Changes to a minibinder against a Latilactobacillus MarR family regulator

The surface covered by the binder took in several helices of the target, the loops beside them and the C-terminal tail, and it mixed aromatic and aliphatic side chains with basic ones. The target was a MarR family transcriptional regulator from Latilactobacillus, possibly a single domain of it. The binder had 66 residues, arranged as two helices joined by a loop.

Target sequence: MTELSNELFQTFNKVIHHYRHYYGMQFSSDHRSVSQIRILKRLNIENGQMQGALAESLDIRPSSLTECLHKLESKHYINRRPDHHDRRITHVFITAAGRAVLKEALDGRNEFTETLFGSLTPDEQQALNELLNKLEDTLADTQHFDFMAEFTKRLAQTKL

Starting binder: MTREELEELYDWLSGGYEYSKFSLQLMAFYDDVEIDPNFSVEDYQDYADITEELMEEVEEKLEEMQ

A model of the two together, with the target as the first chain:
Amino acid sequence: MTELSNELFQTFNKVIHHYRHYYGMQFSSDHRSVSQIRILKRLNIENGQMQGALAESLDIRPSSLTECLHKLESKHYINRRPDHHDRRITHVFITAAGRAVLKEALDGRNEFTETLFGSLTPDEQQALNELLNKLEDTLADTQHFDFMAEFTKRLAQTKL
Amino acid sequence: MTREELEELYDWLSGGYEYSKFSLQLMAFYDDVEIDPNFSVEDYQDYADITEELMEEVEEKLEEMQ
Repeated sequence: MTELSNELFQTFNKVIHHYRHYYGMQFSSDHRSVSQIRILKRLNIENGQMQGALAESLDIRPSSLTECLHKLESKHYINRRPDHHDRRITHVFITAAGRAVLKEALDGRNEFTETLFGSLTPDEQQALNELLNKLEDTLADTQHFDFMAEFTKRLAQTKL
Repeated sequence: MTREELEELYDWLSGGYEYSKFSLQLMAFYDDVEIDPNFSVEDYQDYADITEELMEEVEEKLEEMQ
């Protein structure tokens, strides 16, 4: 039991260690770019959405969306146009440049998963996924500690 | 705070920052990922912002000790 489990732990950590290095190479280090990807994805599916509907579907504050849209517009990834009948309504459109940058980001995600799992057969990938889900279910059931709740609690108590 | 206490705080902040950043990226690229039902994407974003600011303050204080 413990000998095989210790071996498994070592191998798992080596995979995670290599994953972290490769992950940093494939994905943006700036957490703010995440909102830009989310916005571009929604517009790529349904272009021309009302700005208010977009904020609601993304579950973010209207002011936060406005800031992100300013940045995306300055990069020419989106355009904003007032509604033809009600100028207080703004419609948001992804541009060709916005679609190109989104495609590059999604292609990078796909390359990453192919690099990580592509040496496994489909049957091996399925078996691994089932084992990982079993582990995740066990951890979720036995861990009532919420990382974010504890992190945010200590963060609120932190003073410099 | 001592230099050692500031370094420990930085390491702790860095861990939380990386956790939030990774969570945000999963939720950005995959439509059905829910990491913590009590925290929205915007919550992760807000806490990443706060954490980054504190990390910068810790770095400034460590620089003052050199």

All structures and all shifts in binding came from computation, and none was measured. Each mutant was built on the working design, meaning the best one up to that point, and compared with it.

Mutant 1. S20M and K21R changed neighbouring positions in the binder's first helix. Ser20 had only grazed target Met148, while Lys21 had lain against target Ser29 and His31 and hydrogen-bonded to the Ser29 backbone. Once the pair was introduced, the binder was predicted to bind more tightly. Met20 packed against target Met148 and Phe151, whereas Arg21 kept only the packing on Ser29. A longer nonpolar side chain reaching a hydrophobic patch was a plausible source of the gain, although neither change was tested alone. Both entered the working design.

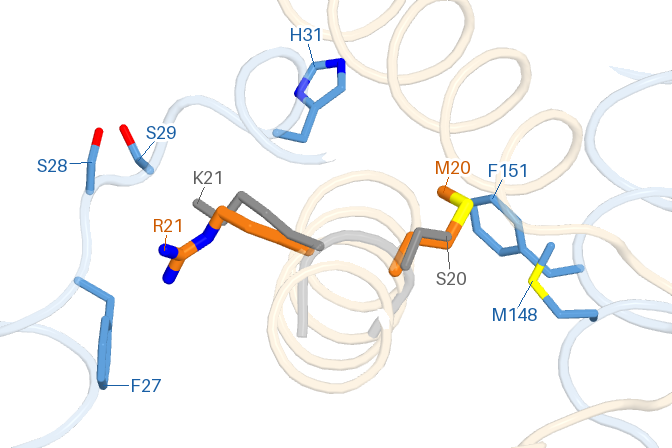
S20M and K21R near target Ser29, His31, Met148 and Phe151, with old side chains in gray, new ones in orange and target residues in blue. Dashes in these pictures mark polar contacts in a single prediction; the discussion ignores those that don't recur across predictions.

Mutant 2. E8D shortened an acidic side chain early in the first helix. Glu8 had formed a salt bridge with target Arg154 in the starting model but had no steady partner in the working design. Predicted binding for this mutant was on a par with the working design. Asp8 found no steady partner either, so the change probably just traded one exposed carboxylate for another. Glu8 stayed.

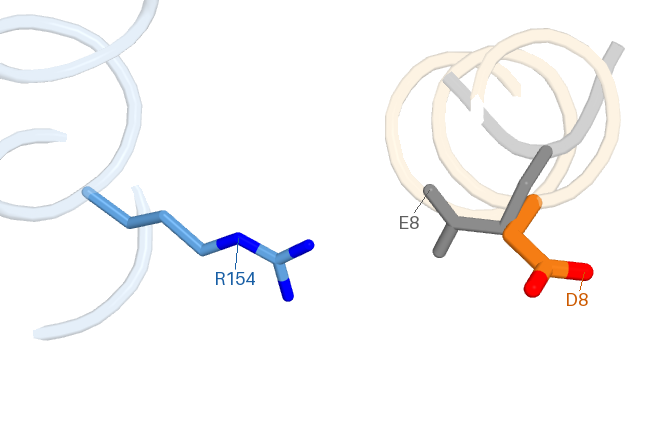
E8D with target Arg154.

Mutant 3. W12D and R21Q both fell in the first helix, where Trp12 had rested on target Phe151, Arg154 and Leu155, and Arg21 on target Ser29. The computed change in binding was essentially none. Asp12 formed a salt bridge with Arg154 and Gln21 leaned on target His31, while binder Ile50 and Leu54 lost contact with Leu155. The new interactions may have offset the lost hydrophobic packing, but the two changes could not be separated. Neither was kept.

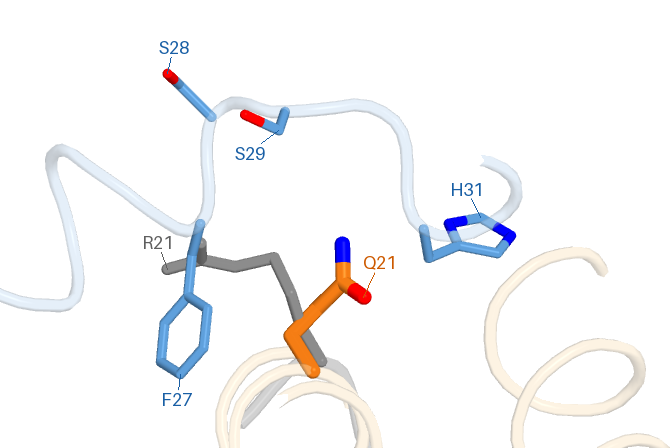
R21Q with target Phe27, Ser28, Ser29 and His31.

Mutant 4. L54Y placed an aromatic ring in the second helix, where Leu54 had touched target Leu155 and Leu160. Set against the working design, the mutant was predicted to be about equivalent. Tyr54 held both contacts and also reached target Thr158. The target's tail appeared to have room for a larger residue without rewarding it, and Leu54 remained.

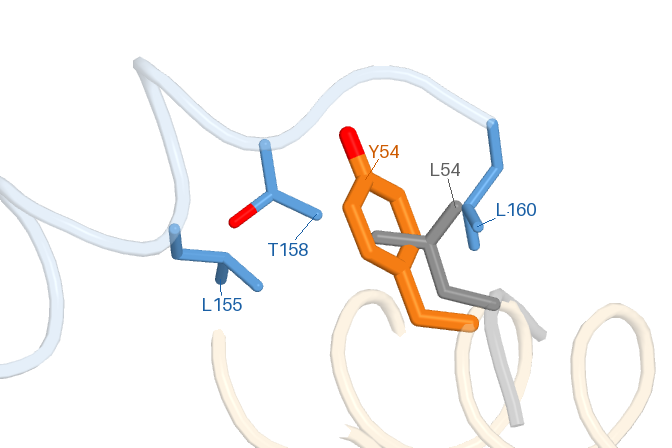
L54Y with target Leu155, Thr158 and Leu160.

Mutant 5. V41W enlarged a residue near the start of the second helix, where Val41 had touched only target Arg38. With tryptophan in place, the modelled binder became a tighter one. Trp41 spread across target Val34, Ser35, Arg38 and Ile60, and binder Ala28 also came against Arg38, although binder Leu24 left Val34. The broad indole probably covered a surface that valine was too small to span, including the aliphatic part of the arginine. V41W was carried forward.

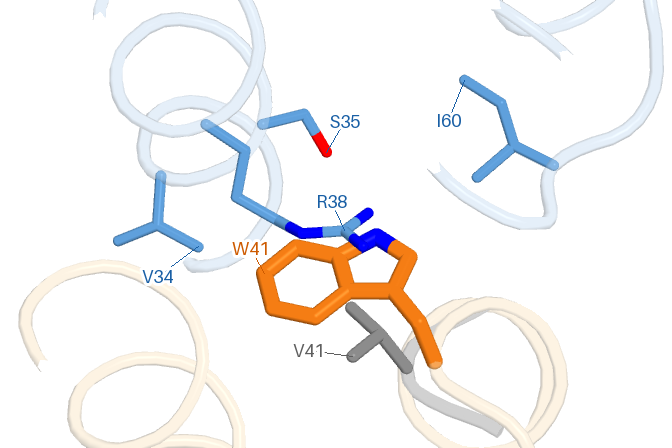
V41W with target Val34, Ser35, Arg38 and Ile60.

Mutant 6. Q25A and D49S trimmed one side chain in each helix. Gln25 had packed on target Phe27 and Val34, and Asp49 had made a hydrogen bond to target His31 and a salt bridge with Arg32. The prediction for this mutant was a gain over the working design. Ala25 sat against target Tyr23, and Ser49 kept the His31 bond without the salt bridge. Binder Tyr17 and Arg21 gained hydrogen bonds to the backbone of target Ser29 and Ser28, respectively. The smaller side chains may have let this target loop settle against the binder, though the credit could not be divided. Both changes were adopted.

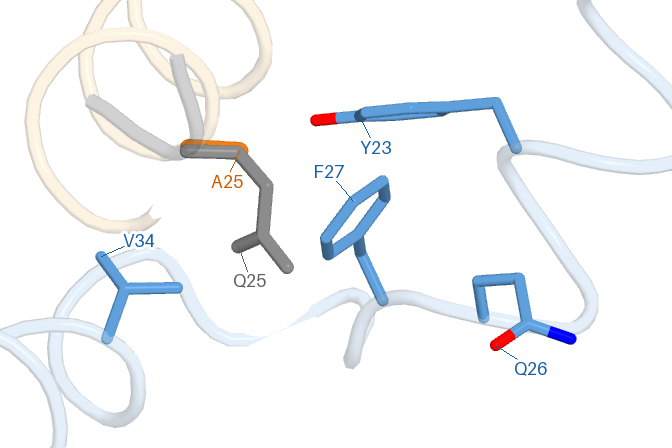
Q25A with target Tyr23, Gln26, Phe27 and Val34.

Mutant 7. A25G altered the first helix and Q45P the second. Ala25 had touched target Tyr23, while Gln45 had packed on target His31 and hydrogen-bonded to its backbone. The predicted change in binding was a large decrease. Gly25 scarcely reached Tyr23 or Phe27, Pro45 touched His31 without the hydrogen bond, and binder Tyr17 lost its packing on His31 and bonds to that loop. Glycine and proline both tend to destabilize helices, so either could have disturbed the binding face. The pair was discarded.

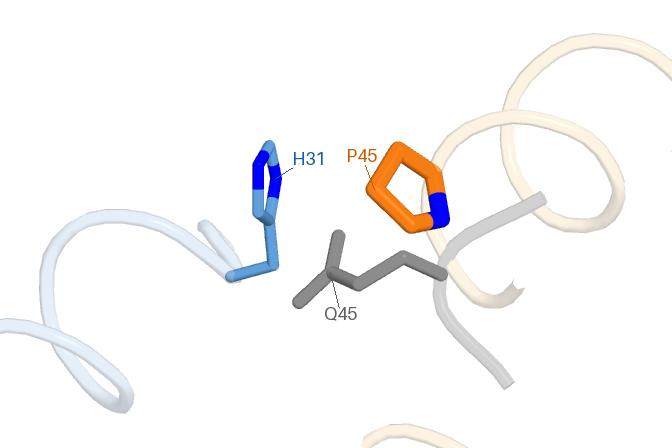
Q45P with target His31, with the old binder superimposed on the new pose.

Mutant 8. Y17A removed a ring from the first helix. Tyr17 had packed on target His31 and hydrogen-bonded to its side chain and to the backbone of Ser29 and His31. Compared with the working design, predicted binding came out worse. Ala17 made no lasting contact, and binder Arg21, Gln45 and Ala48 also lost interactions with the same loop. As a lone change, this suggested that the tyrosine's ring and hydroxyl helped hold the loop for its neighbours. Tyr17 was retained.

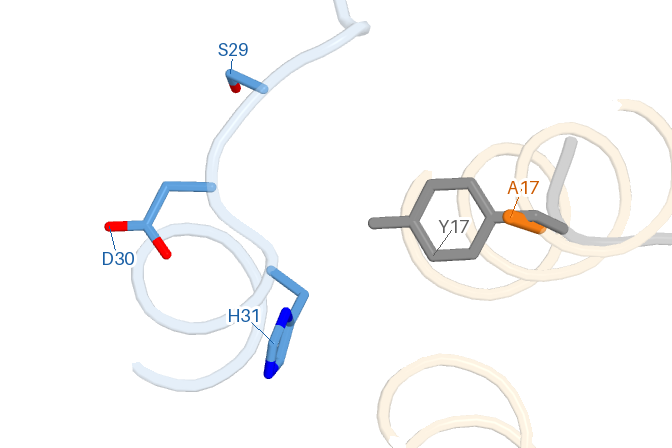
Y17A with target Ser29, Asp30 and His31.

Mutant 9. L9Y and M20R replaced nonpolar residues in the first helix. Leu9 had touched target Thr158, and Met20 had packed on target Met148 and Phe151. Once both were introduced, the binder was predicted to be far weaker. Tyr9 reached Thr158 and Leu160, but Arg20 left methionine's partners for target Phe147, and binder Tyr19 lost its own contact with Phe147. A charge on this hydrophobic patch was the likelier cause, in keeping with mutant 1, though L9Y could not be cleared. Neither change was kept.

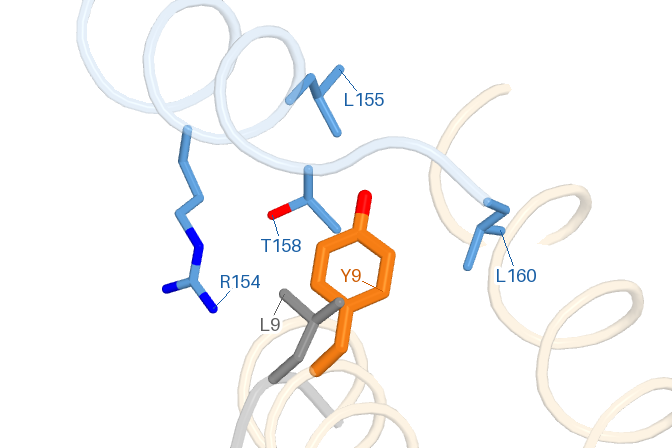
L9Y with target Arg154, Leu155, Thr158 and Leu160.

Mutant 10. A48N put a larger, polar side chain in the middle of the second helix, where Ala48 had packed on target His31. The computed result for this mutant was a loss relative to the working design. Asn48 had no stable contact, and binder Tyr17 lost its packing and side-chain hydrogen bond with His31. The amide probably did not fit where a methyl group had, and upset the arrangement around the histidine. Ala48 stayed.

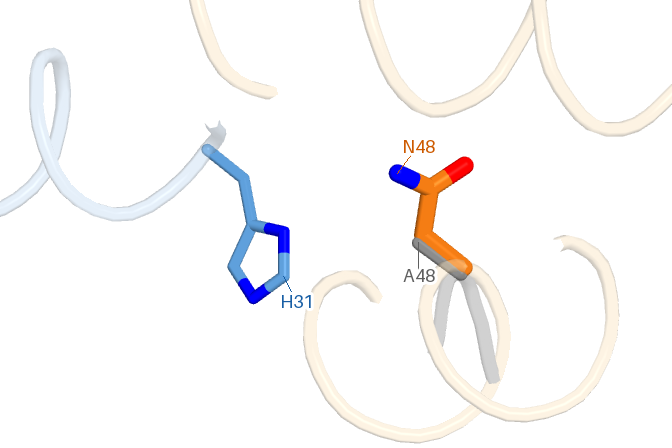
A48N with target His31.

Mutant 11. K61Y changed a residue late in the second helix, where Lys61 had lain against target Leu160. The predicted change in binding was negligible. Tyr61 lay against the same leucine, suggesting that a ring and the aliphatic stem of lysine served about equally at this edge of the interface. The working design kept Lys61.

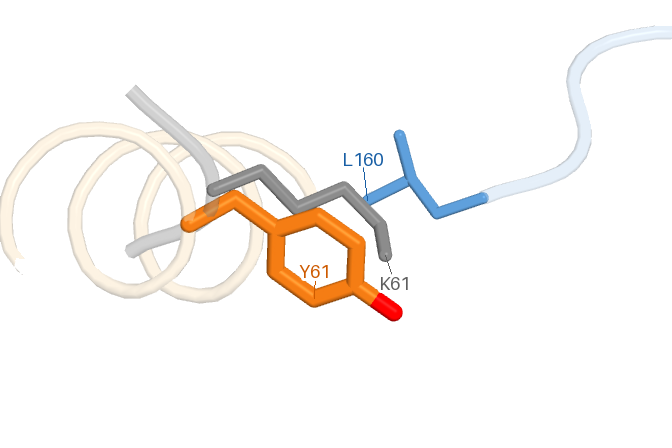
K61Y with target Leu160.

Mutant 12. A28S added a hydroxyl near the end of the first helix. Ala28 had packed on target Val34 and Arg38, with its backbone hydrogen-bonded to target Lys41. Against the working design, the mutant was modelled as worse. Ser28 of the binder kept these contacts and added a hydrogen bond to the Val34 backbone, but binder Trp41 lost Val34 and Gln45 lost its bond to the target His31 backbone. The new bond apparently did not repay the cost of burying a hydroxyl and disturbing nearby packing. The change was dropped.

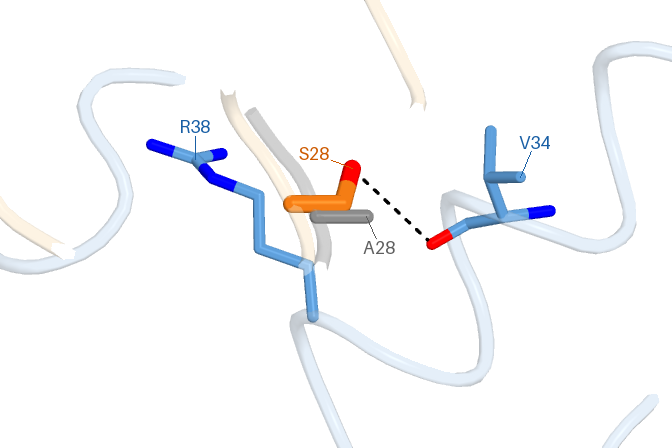
A28S with target Val34 and Arg38.

Mutant 13. W41D put a short acid in the second helix, where Trp41 had covered target Val34, Ser35, Arg38 and Ile60. With this change, the binder was expected to become much weaker. Asp41 formed a salt bridge with Arg38 but gave up the wider packing, and binder Gln45 came away from target His31. Together with mutant 5, this implied that the site valued broad nonpolar coverage above charge pairing. Trp41 was retained.

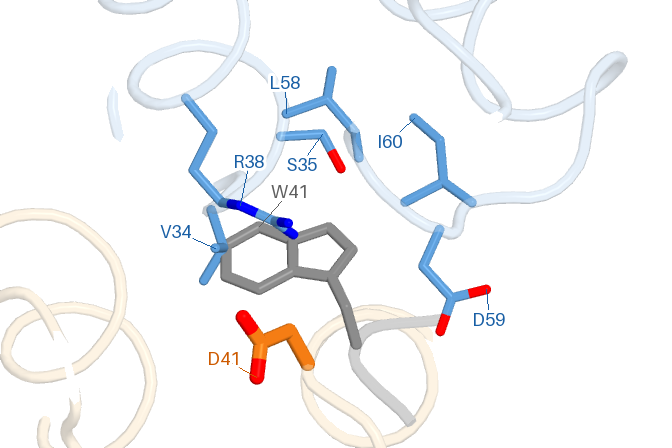
W41D with target Val34, Ser35, Arg38 and Ile60.

Mutant 14. F22S and W41V replaced an aromatic residue in each helix. Phe22 had packed on target Tyr19 and Tyr23, and Trp41 on target Val34, Ser35, Arg38 and Ile60. Predicted binding for this mutant showed a large loss relative to the working design. Ser22 only brushed target Tyr19, and Val41 again touched Arg38 alone. Undoing the gain of mutant 5 probably explained part of the drop, and the lost aromatic packing at position 22 may have added to it. Both changes were rejected.

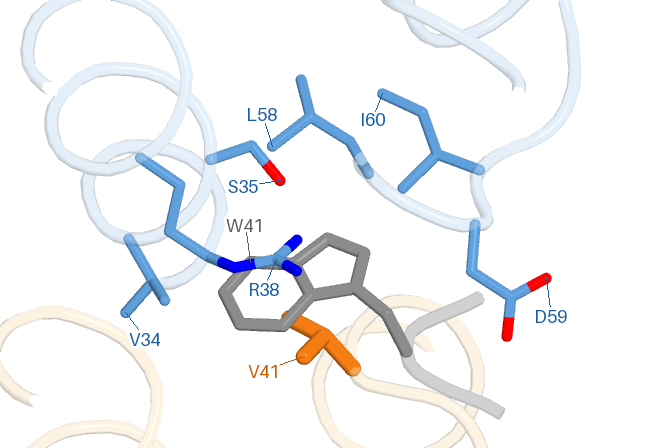
W41V with target Val34, Ser35, Arg38 and Ile60.

Mutant 15. E18D shortened an acid in the first helix, and D31N neutralized one in the binder's loop. Glu18 had just skimmed target Arg20, while Asp31 had formed a salt bridge with target Lys41. The computed change in binding was a decrease. Asp18 had no consistent contact, and Asn31 held Lys41 through a hydrogen bond only. Although binder Asp32 gained a salt bridge with target Arg38, losing the charge opposite Lys41 was a reasonable explanation, unproven because the changes came together. Neither was adopted.

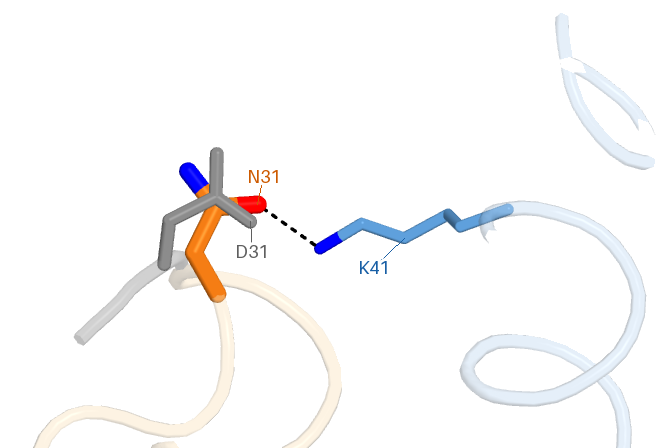
D31N with target Lys41.

Mutant 16. L24M lay in the first helix and Y47R in the second. Leu24 had been in marginal contact with target His31 and Val34, and Tyr47 had packed on target Thr152. Relative to the working design, the prediction was worse. Met24 packed on His31, and Arg47 hydrogen-bonded to Thr152 and touched target Leu155. However, binder Tyr17, Arg21 and Gln45 each lost an interaction with target Ser29 or His31. The new contacts did not themselves explain the result, and disturbance of that loop may have outweighed them. The pair was set aside.

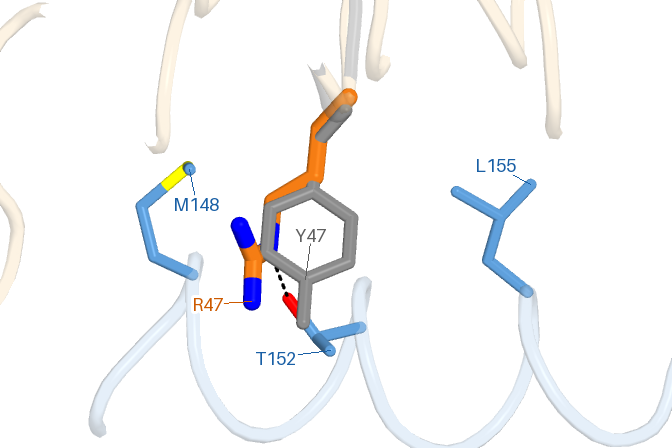
Y47R with target Met148, Thr152 and Leu155.

Mutant 17. E42L and Y47F removed polar groups from the second helix. Glu42 had packed on target Ile60 and Arg61, formed a salt bridge with Arg61, and hydrogen-bonded to its backbone and to Ser64. Tyr47 had rested on target Thr152. Once the two changes were made, the modelled binder became weaker. Phe47 still touched Thr152, but Leu42 kept only packing on Arg61, with a new backbone bond to target Asp59, and binder Trp41 lost target Ser35 and Ile60. The missing carboxylate seemed the more probable cause, though it was not isolated. Neither change was kept.

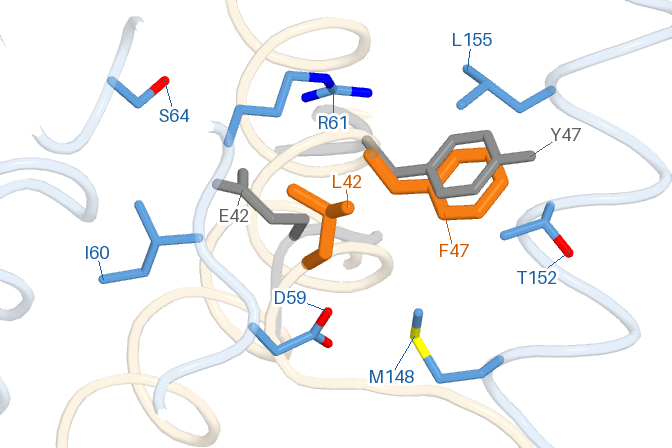
E42L and Y47F with target Asp59, Ile60, Arg61, Ser64 and Thr152.

Mutant 18. E57R reversed a charge late in the second helix, where Glu57 had touched target Leu160. Set against the working design, predicted binding was about equivalent. Arg57 kept the contact and added a hydrogen bond to the Leu160 backbone. A bond to the exposed end of the target chain was presumably worth little, and Glu57 remained.

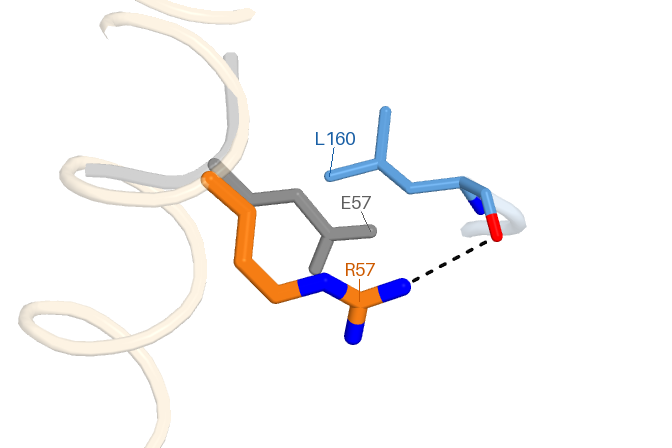
E57R with target Leu160.

The best design overall was mutant 6, which carried S20M, K21R, Q25A, V41W and D49S. It was predicted to bind far better than the starting binder, with a confidently modelled interface.

Final binder: MTREELEELYDWLSGGYEYMRFSLALMAFYDDVEIDPNFSWEDYQDYASITEELMEEVEEKLEEMQ

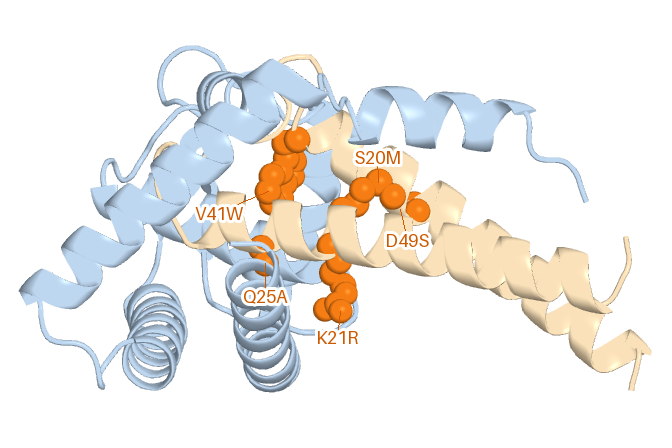
The whole final complex, with the target in pale blue, the binder in pale orange and the side chains that differ from the start as orange spheres.

Taken together, the predictions favored a large aromatic at binder position 41, spanning target Val34, Ser35, Arg38 and Ile60. Around target His31 they favored tyrosine at binder position 17 and alanine at 48, and beside target Val34, alanine at 28. Each of these preferences rested on a single change. Paired changes gave less certain support to binder Met20 on target Met148 and Phe151, binder Phe22 on target Tyr19 and Tyr23, small residues at binder positions 25 and 49, and the acids Asp31 and Glu42 opposite target Lys41 and Arg61.

The predictions were largely indifferent to the changes tried at binder position 8 and at 54, 57 and 61, which faced the target's tail. They argued against shrinking binder Trp41 or Tyr17 and against polar replacements for Ala28 or Ala48, and more tentatively against a charge at position 20 or glycine and proline within the helices. An added hydrogen bond or salt bridge was not favored when it came at the expense of packing around target His31 and Val34.